# Minibinder variants against an ArsC family transcriptional regulator

The target was an ArsC family transcriptional regulator from Gammaproteobacteria.

Target sequence: MKMYGIPNCDTVRKARKFLESHDIDYEFHDFKKQGLDIDTIQTWLNKQPLDTLVNKRSTSWKQLSDEQKAALTSGSDLSVLTEMPTLIKRPVLEINASLLIGFSQAEYEELLN

Starting binder sequence: SRRERYRRLFEKYRRLVKSGEIKGMSRRELERILRDLKEMFEAKFAVLRVADLIEKVEKELNQ

Modelled complex:
């Protein structure tokens, strides 16, 4: 199981502590230091809609041009997500063939049982 | 019940993985365990814990 995010983010820290406290092994991928390839983003979009993955309330989203927003929404150009990974909600947890976005204590507890 | 069957199988497979016994199992037996674990996952039984076991069994199959 693989978790993607930025390690200093509160939701990421909470998600990591949750998995570790329950002895669940995971690999961590730091978006900011390791980057994020377009093939990974496309795999996520095959499983979840763009509105689920992207934080449209972020400063990063507000900095995008109308053309960039339209290209993301249409799927014609996803490259801005690799250039500005802070657009992506975090953490992103790959669970076998499923994808879990963000952190909720209640949601993570429901998935334990 | 189906959920009780899943709980029994999950505990059995968790012990086999934790003890290292899966390292001595045949490919056919590991594939059976993997099918059962994937069934549990699709049924939403203990998703995080079952996913952890799936990965460990898949790693053993790929050695």
């Amino acid at each position: 199981m693989k978790m993607y995010g930025i390690p200093n983010c509160d939701t990421v820290r909470k998600a990591r502590k949750f998995l570790e406290s329950h002895d669940i092994d995971y690999e961590f991928h730091d978006f900011k230091k390791q980057g994020l390839d377009i093939d990974t983003i496309q795999t996520w979009l095959n499983k979840q809609p763009l509105d689920t993955l992207v934080n449209k309330r972020s400063t990063s989203w507000k900095q995008l041009s109308d053309e960039q927003k339209a290209a993301l929404t249409s799927g014609s150009d996803l490259s801005v997500l690799t250039e500005m990974p802070t657009l992506i909600k975090r953490p992103v947890l790959e669970i076998n063939a499923s994808l879990l976005i963000g952190f909720s204590q209640a949601e993570y507890e429901e998935l334990l049982n | 019940s189906r959920r009780e069957r899943y709980r029994r199988l999950f505990e059995k497979y968790r012990r086999l993985v934790k003890s290292g016994e899966i390292k001595g199992m045949s490919r056919r037996e590991l594939e059976r365990i993997l099918r059962d674990l994937k069934e549990m996952f699709e049924a939403k039984f203990a998703v995080l814990r079952v996913a952890d076991l799936i990965e460990k069994v898949e790693k053993e199959l790929n050695q």

All structures and outcomes here were predicted computationally, and none was tested by experiment.

## Along binder helix 3

The first variant swapped binder Lys56 to His in helix 3, where the lysine formed a salt bridge with target Asp25. It scored below the starting sequence, which remained the working design. His56 lay against Asp25 and hydrogen-bonded to it, but a mostly neutral histidine was probably a poor substitute for a full positive charge.

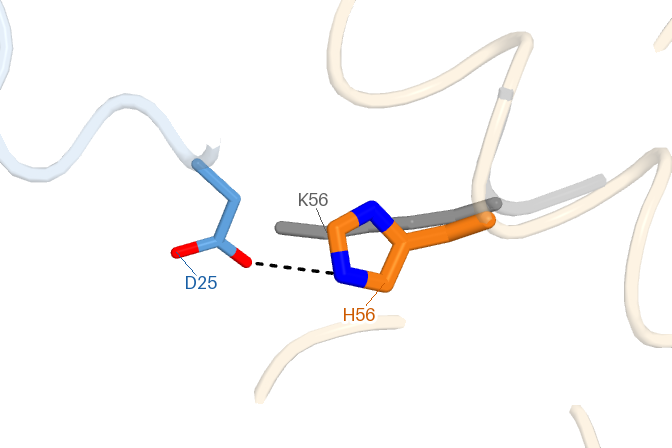
Binder Lys56 to His beside target Asp25, with the old side chain gray, the new one orange and the target blue. Dashes in these pictures mark polar contacts in a single prediction; only those that persist from model to model count as bonds in the text.

Binder Asp52 to Ser replaced an acid that hydrogen-bonded to the backbone of target Asp25 while sitting near its negative side chain. The variant scored level with the working design and was dropped. Ser52 made no lasting contact, so relief from repulsion may have been offset by the lost hydrogen bond.

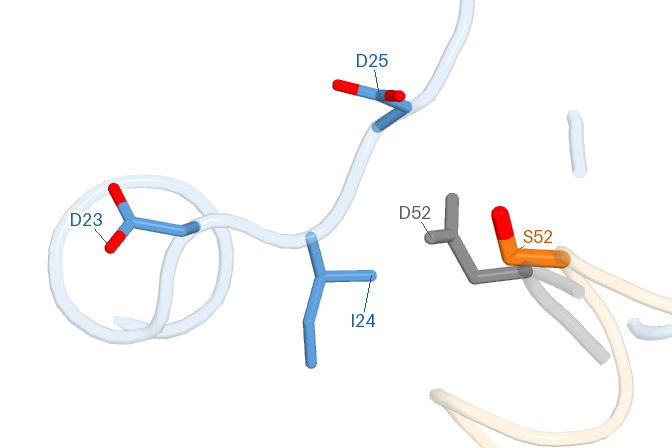
Binder Asp52 to Ser, with target Asp23, Ile24 and Asp25.

Binder Leu48 to Phe changed a side chain seated in a hydrophobic pocket formed by target Met1, Leu19, Ile24, Ile95, Leu111 and Leu112. This variant outperformed the working design in silico and replaced it. Phe48 kept the backbone hydrogen bond to Leu111 and reached target Phe18, Leu100 and Tyr108, suggesting that the ring filled the pocket more completely. Binder Phe41 also gained contact with target Ser98, and binder Ile54 with target Asn96, although binder residues 48 and 49 lost touch with Leu112.

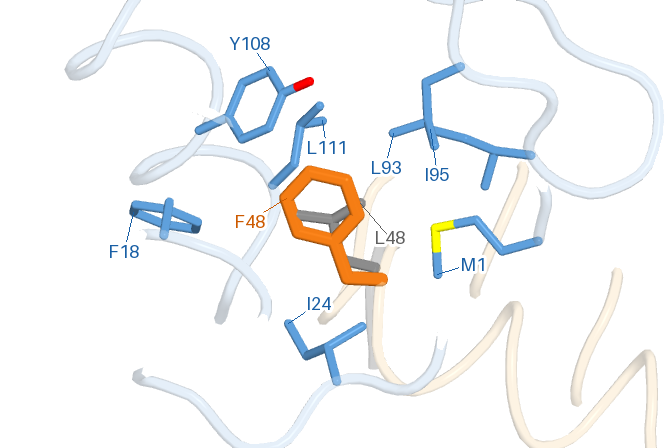
Binder Leu48 to Phe among target Met1, Phe18, Ile24, Leu93, Ile95, Tyr108 and Leu111.

Binder Ala51, which only grazed target Ile95, was swapped to Ser. The prediction hardly moved, and alanine stayed. Ser51 brushed target Ile95 and Asn96, apparently without finding a useful partner for its hydroxyl.

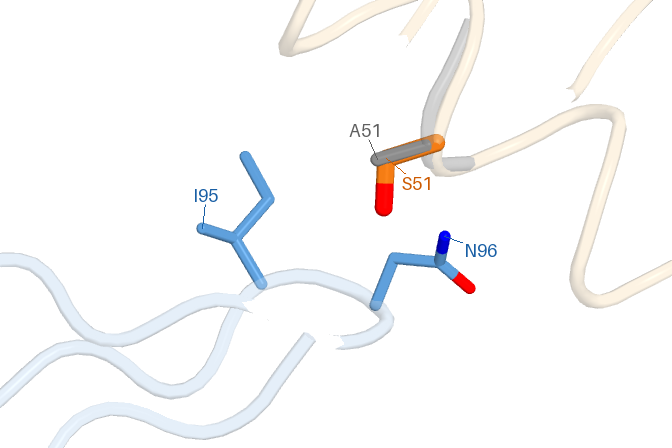
Binder Ala51 to Ser near target Ile95 and Asn96.

## Binder helices 1 and 2

Binder Lys38 to Glu reversed the charge of a helix 2 residue that had no consistent target contact. The result was a predicted gain, and Glu38 joined Phe48 in the working design. The glutamate hydrogen-bonded to target Asn96, and binder Ala51 settled against target Ile95. A carboxylate can accept hydrogen bonds where a lysine side chain cannot, which may have secured this edge of the interface.

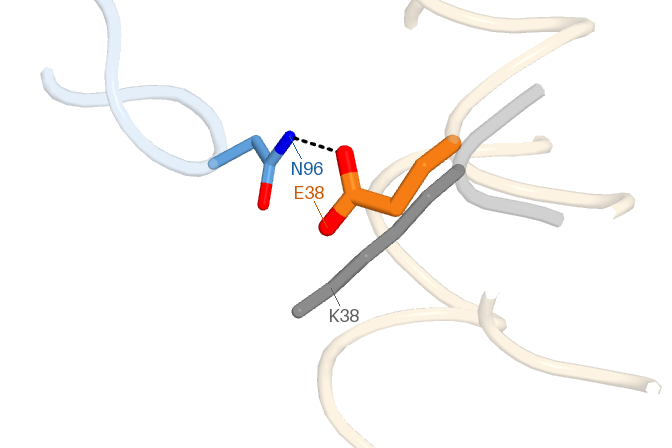
Binder Lys38 to Glu beside target Asn96.

In helix 1, binder Tyr6 to Phe removed a hydroxyl from a residue lying away from the target. It made no appreciable difference and was not kept. Phe6 likewise stayed outside the interface, the likely reason for the flat result.

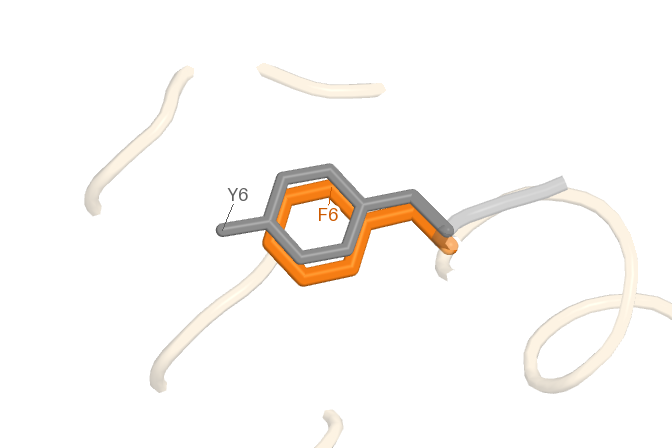
Binder Tyr6 to Phe, with no target residue near enough to show.

## The pocket and its borders

Binder Phe48 to Leu restored the original residue, now alongside Glu38. In the working design, the ring touched target Met1, Phe18, Leu19, Ile24, Ile95, Leu100, Tyr108, Leu111 and Leu112. The reversal scored far below that design. Leu48 retained its backbone hydrogen bond but reached only Ile95, Tyr108 and Leu111, while binder Glu38 and Ala51 lost their contacts. Binder Arg49 regained target Leu112, and binder Asp52 and Lys56 recovered bonds to target Asp25 that had lapsed, but these apparently could not make up for an underfilled pocket.

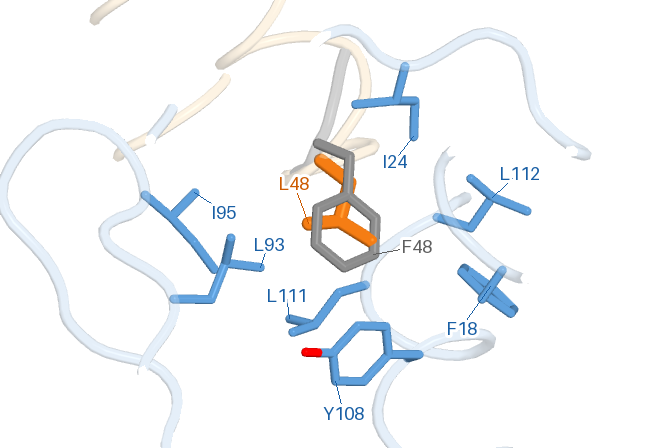
Binder Phe48 to Leu among target Phe18, Ile24, Leu93, Ile95, Tyr108, Leu111 and Leu112.

Binder Phe48 to Ala cut the same pocket-filling ring down to a methyl group. A large predicted loss followed. The binder could no longer be placed reliably on the target, which suggested that the ring served as an anchor.

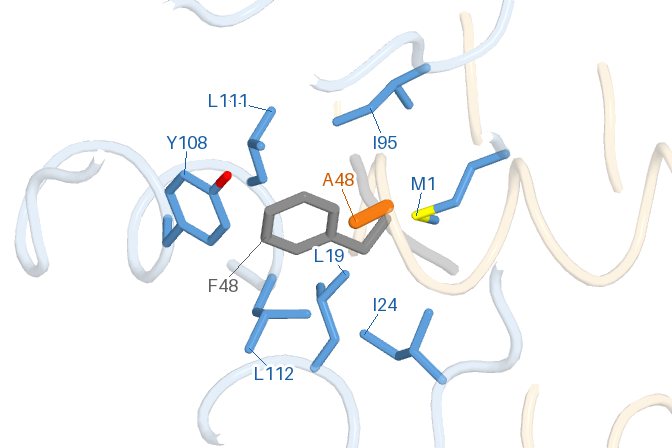
Binder Phe48 to Ala, with target pocket residues including Leu19, Ile95 and Tyr108.

Binder Phe41 to Tyr added a hydroxyl to the helix 2 ring resting on target Ile95, Asn96 and Ser98. The variant underperformed in silico. Tyr41 stayed against Asn96 and hydrogen-bonded to Ser98 and the Ile95 backbone. Those bonds may not have repaid the cost of stripping water from the hydroxyl and giving up nonpolar contact with Ile95.

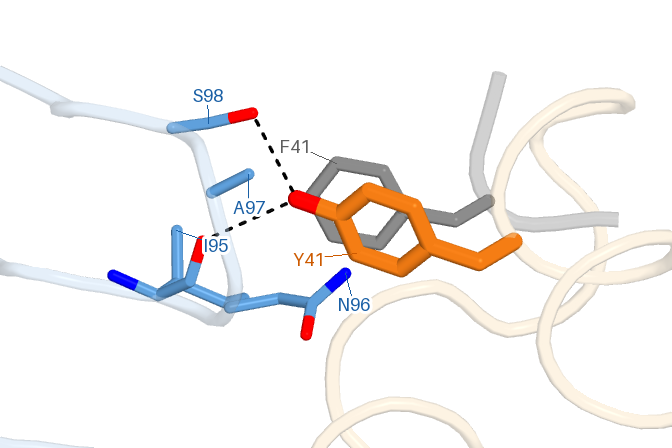
Binder Phe41 to Tyr beside target Ile95, Asn96, Ala97 and Ser98.

Binder Phe41 to His put a smaller, polar ring in place of the one covering that same patch. It too scored below the working design. His41 touched only target Asn96, binder Glu38 and Ala51 lost their contacts, and binder Phe48 traded target Leu100 for Leu93. Together with the tyrosine result, this suggested a preference for a nonpolar ring.

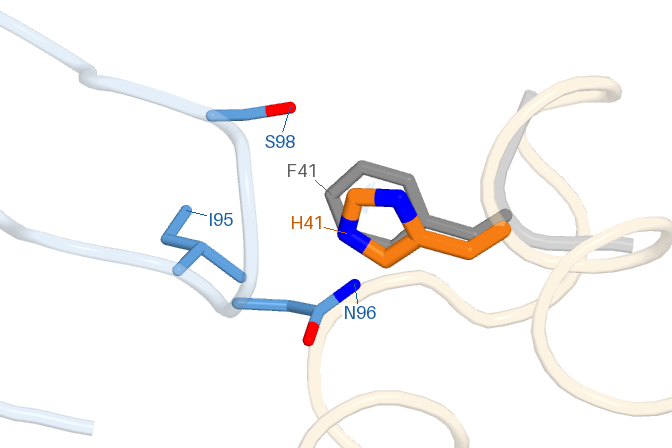
Binder Phe41 to His beside target Ile95, Asn96 and Ser98.

In the loop before helix 3, binder Lys44 to Glu altered a residue that lightly brushed target Leu111 and Asn113. The outcome was a predicted loss. Glu44 only skimmed Asn113, and the hydrogen bond from binder Glu38 to target Asn96 disappeared. Repulsion from the target's terminal carboxylate at Asn113 was one possible cause, though such faint contacts did not settle the question.

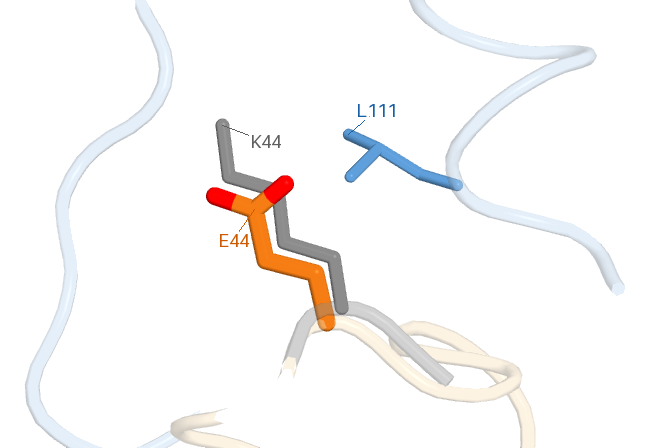
Binder Lys44 to Glu near target Leu111.

Binder Phe48 to Val exchanged the ring that spanned the pocket, from target Phe18 to Tyr108, for a short branched side chain. It underperformed by a wide margin in silico. No dependable binding arrangement emerged, implying that hydrophobic character without enough reach was insufficient.

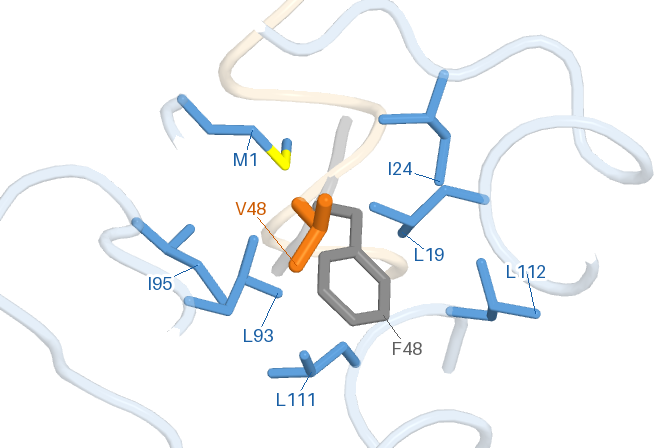
Binder Phe48 to Val, with target pocket residues including Leu19, Ile24 and Ile95.

Binder Ala51 to Ile enlarged the small side chain nestled against target Ile95. This variant fell far below the working design. Ile51 touched both Ile95 and Asn96 of the target, but binder Glu38 lost Asn96, binder Phe41 lost target Ser98, and binder Phe48 shifted from target Leu100 to Leu93. Since serine was tolerated here, the extra bulk had probably pushed the neighbors out of position.

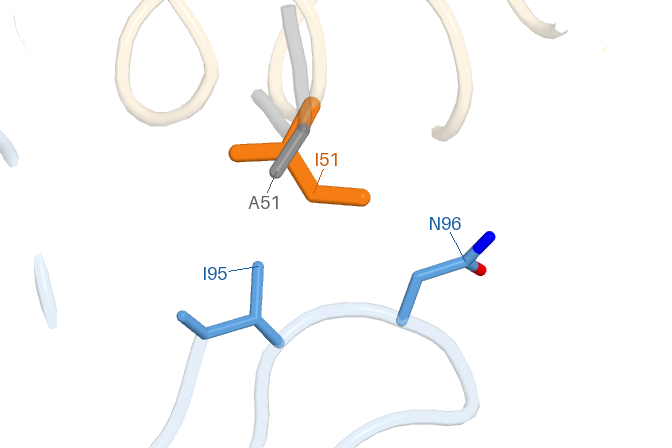
Binder Ala51 to Ile against target Ile95 and Asn96.

Binder Ala46 to Tyr changed a loop residue that touched target Asn113 and shared a backbone hydrogen bond with it. There was neither a clear predicted gain nor a loss, so alanine remained. Tyr46 lay against Asn113 without the hydrogen bond, suggesting that the end of the target chain could accommodate either arrangement.

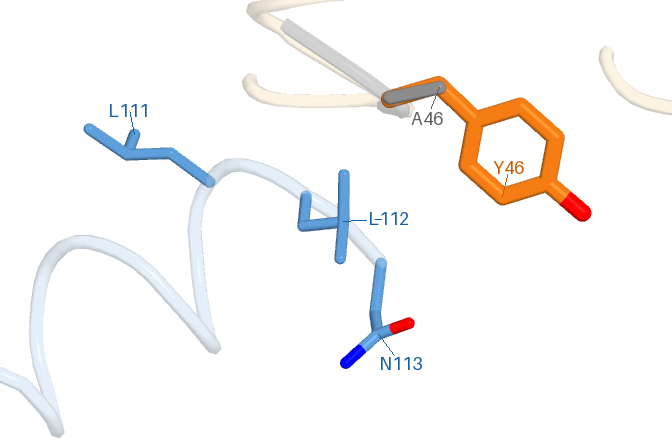
Binder Ala46 to Tyr near target Leu111, Leu112 and Asn113.

## Where helix 3 meets the target

Binder Glu55, hydrogen-bonded to the backbone of target Met1, was swapped to Ile. The variant scored on a par with the working design and was set aside. Ile55 made only glancing contact with Met1, so the original bond, perhaps competing with water, seemed to contribute little.

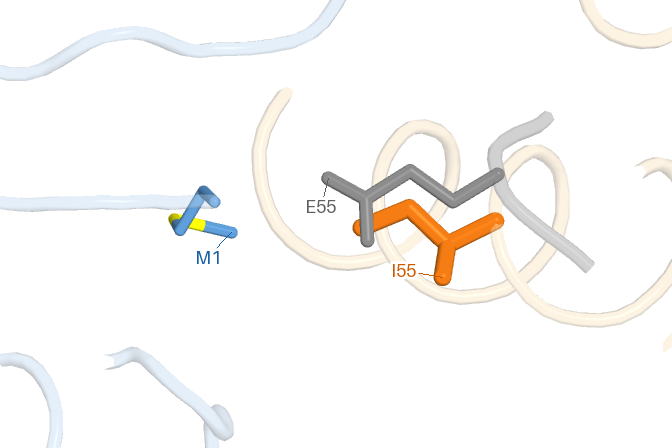
Binder Glu55 to Ile beside target Met1.

Binder Phe48 to Gly removed the entire side chain from its seat among the target's hydrophobic residues. The predicted loss was large. As with alanine and valine, the modelled complex was too uncertain to interpret. An empty pocket was the likely cause, and glycine may also have loosened helix 3.

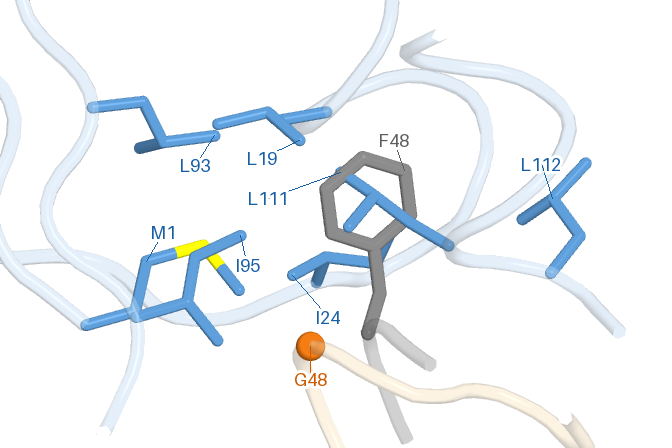
Binder Phe48 to Gly, with target pocket residues including Met1, Ile24 and Leu111.

Binder Ile54 to Gln introduced an amide where a nonpolar side chain leaned on target Asn96. It scored below the working design. Gln54 hydrogen-bonded to Asn96, but binder Glu38 no longer did, possibly because they competed for that partner. Binder Phe41 and Ala51 also lost target Ser98 and Ile95, respectively. New contacts from binder Phe48 to target Leu93 and binder Arg49 to target Leu112 apparently did not compensate.

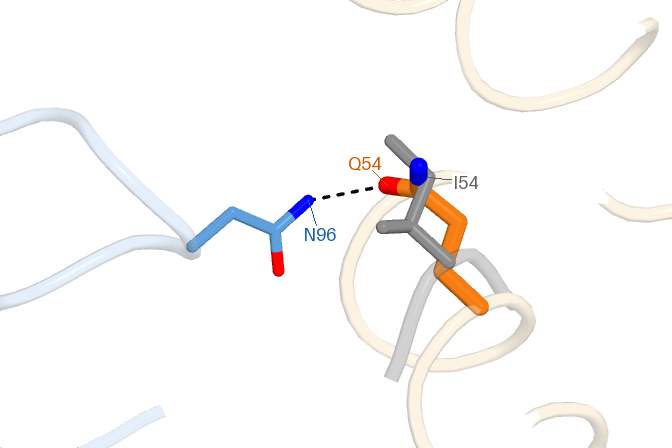
Binder Ile54 to Gln beside target Asn96.

Binder Asp52 to Asn neutralized a side chain that by now sat near the negative charge of target Asp25 without a hydrogen bond. The variant scored far above the working design and took its place. Asn52 rested against Asp25 and hydrogen-bonded to its backbone, the salt bridge from binder Lys56 returned, and binder Arg49 gained contact with target Ile24. Serine had also removed the charge, in an earlier background, but made no contact. Asparagine probably gained by ending the repulsion while still reaching the target backbone.

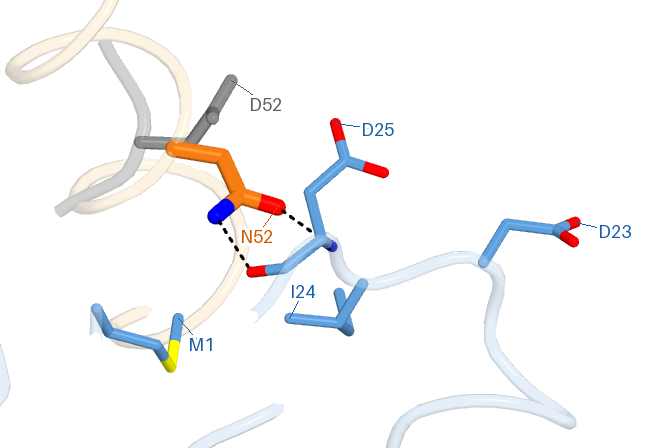
Binder Asp52 to Asn, with target Met1, Asp23, Ile24 and Asp25.

## The interface as a whole

The best design combined Lys38 to Glu, Leu48 to Phe and Asp52 to Asn. It far outperformed the starting binder in silico, and its interface was predicted with confidence.

Final binder sequence: SRRERYRRLFEKYRRLVKSGEIKGMSRRELERILRDLEEMFEAKFAVFRVANLIEKVEKELNQ

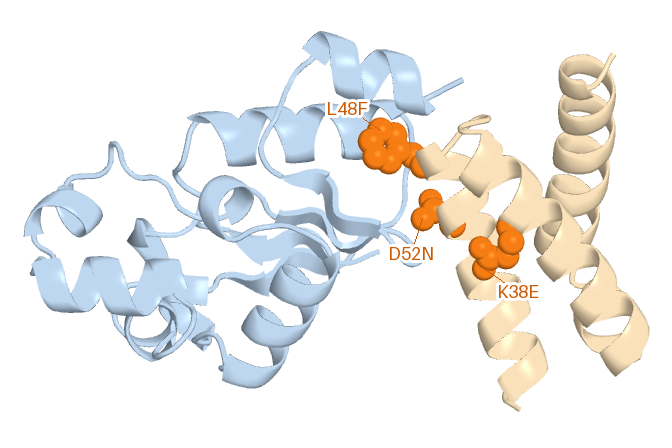
The final complex, with the target pale blue, the binder pale orange and the side chains that differ from the start as orange spheres.

Above all, the predictions favored a large aromatic side chain at binder position 48, filling the target's hydrophobic pocket beside backbone hydrogen bonds from binder residues 47 and 48 to target Leu111. Every smaller replacement for phenylalanine brought a large predicted loss.

Around target Ile95, Asn96 and Ser98, they favored a nonpolar ring at binder position 41, a small residue at 51, isoleucine over glutamine at 54, and a hydrogen-bonding glutamate at 38. Facing target Asp25, they favored a neutral amide at binder position 52 and a positive charge at 56. Binder positions 6, 46 and 55 tolerated the swaps tried.

The predictions argued against shrinking binder residue 48, crowding position 51, placing an acid at 44 or 52, and trading the nonpolar contacts at 41 or 54 for hydrogen bonds.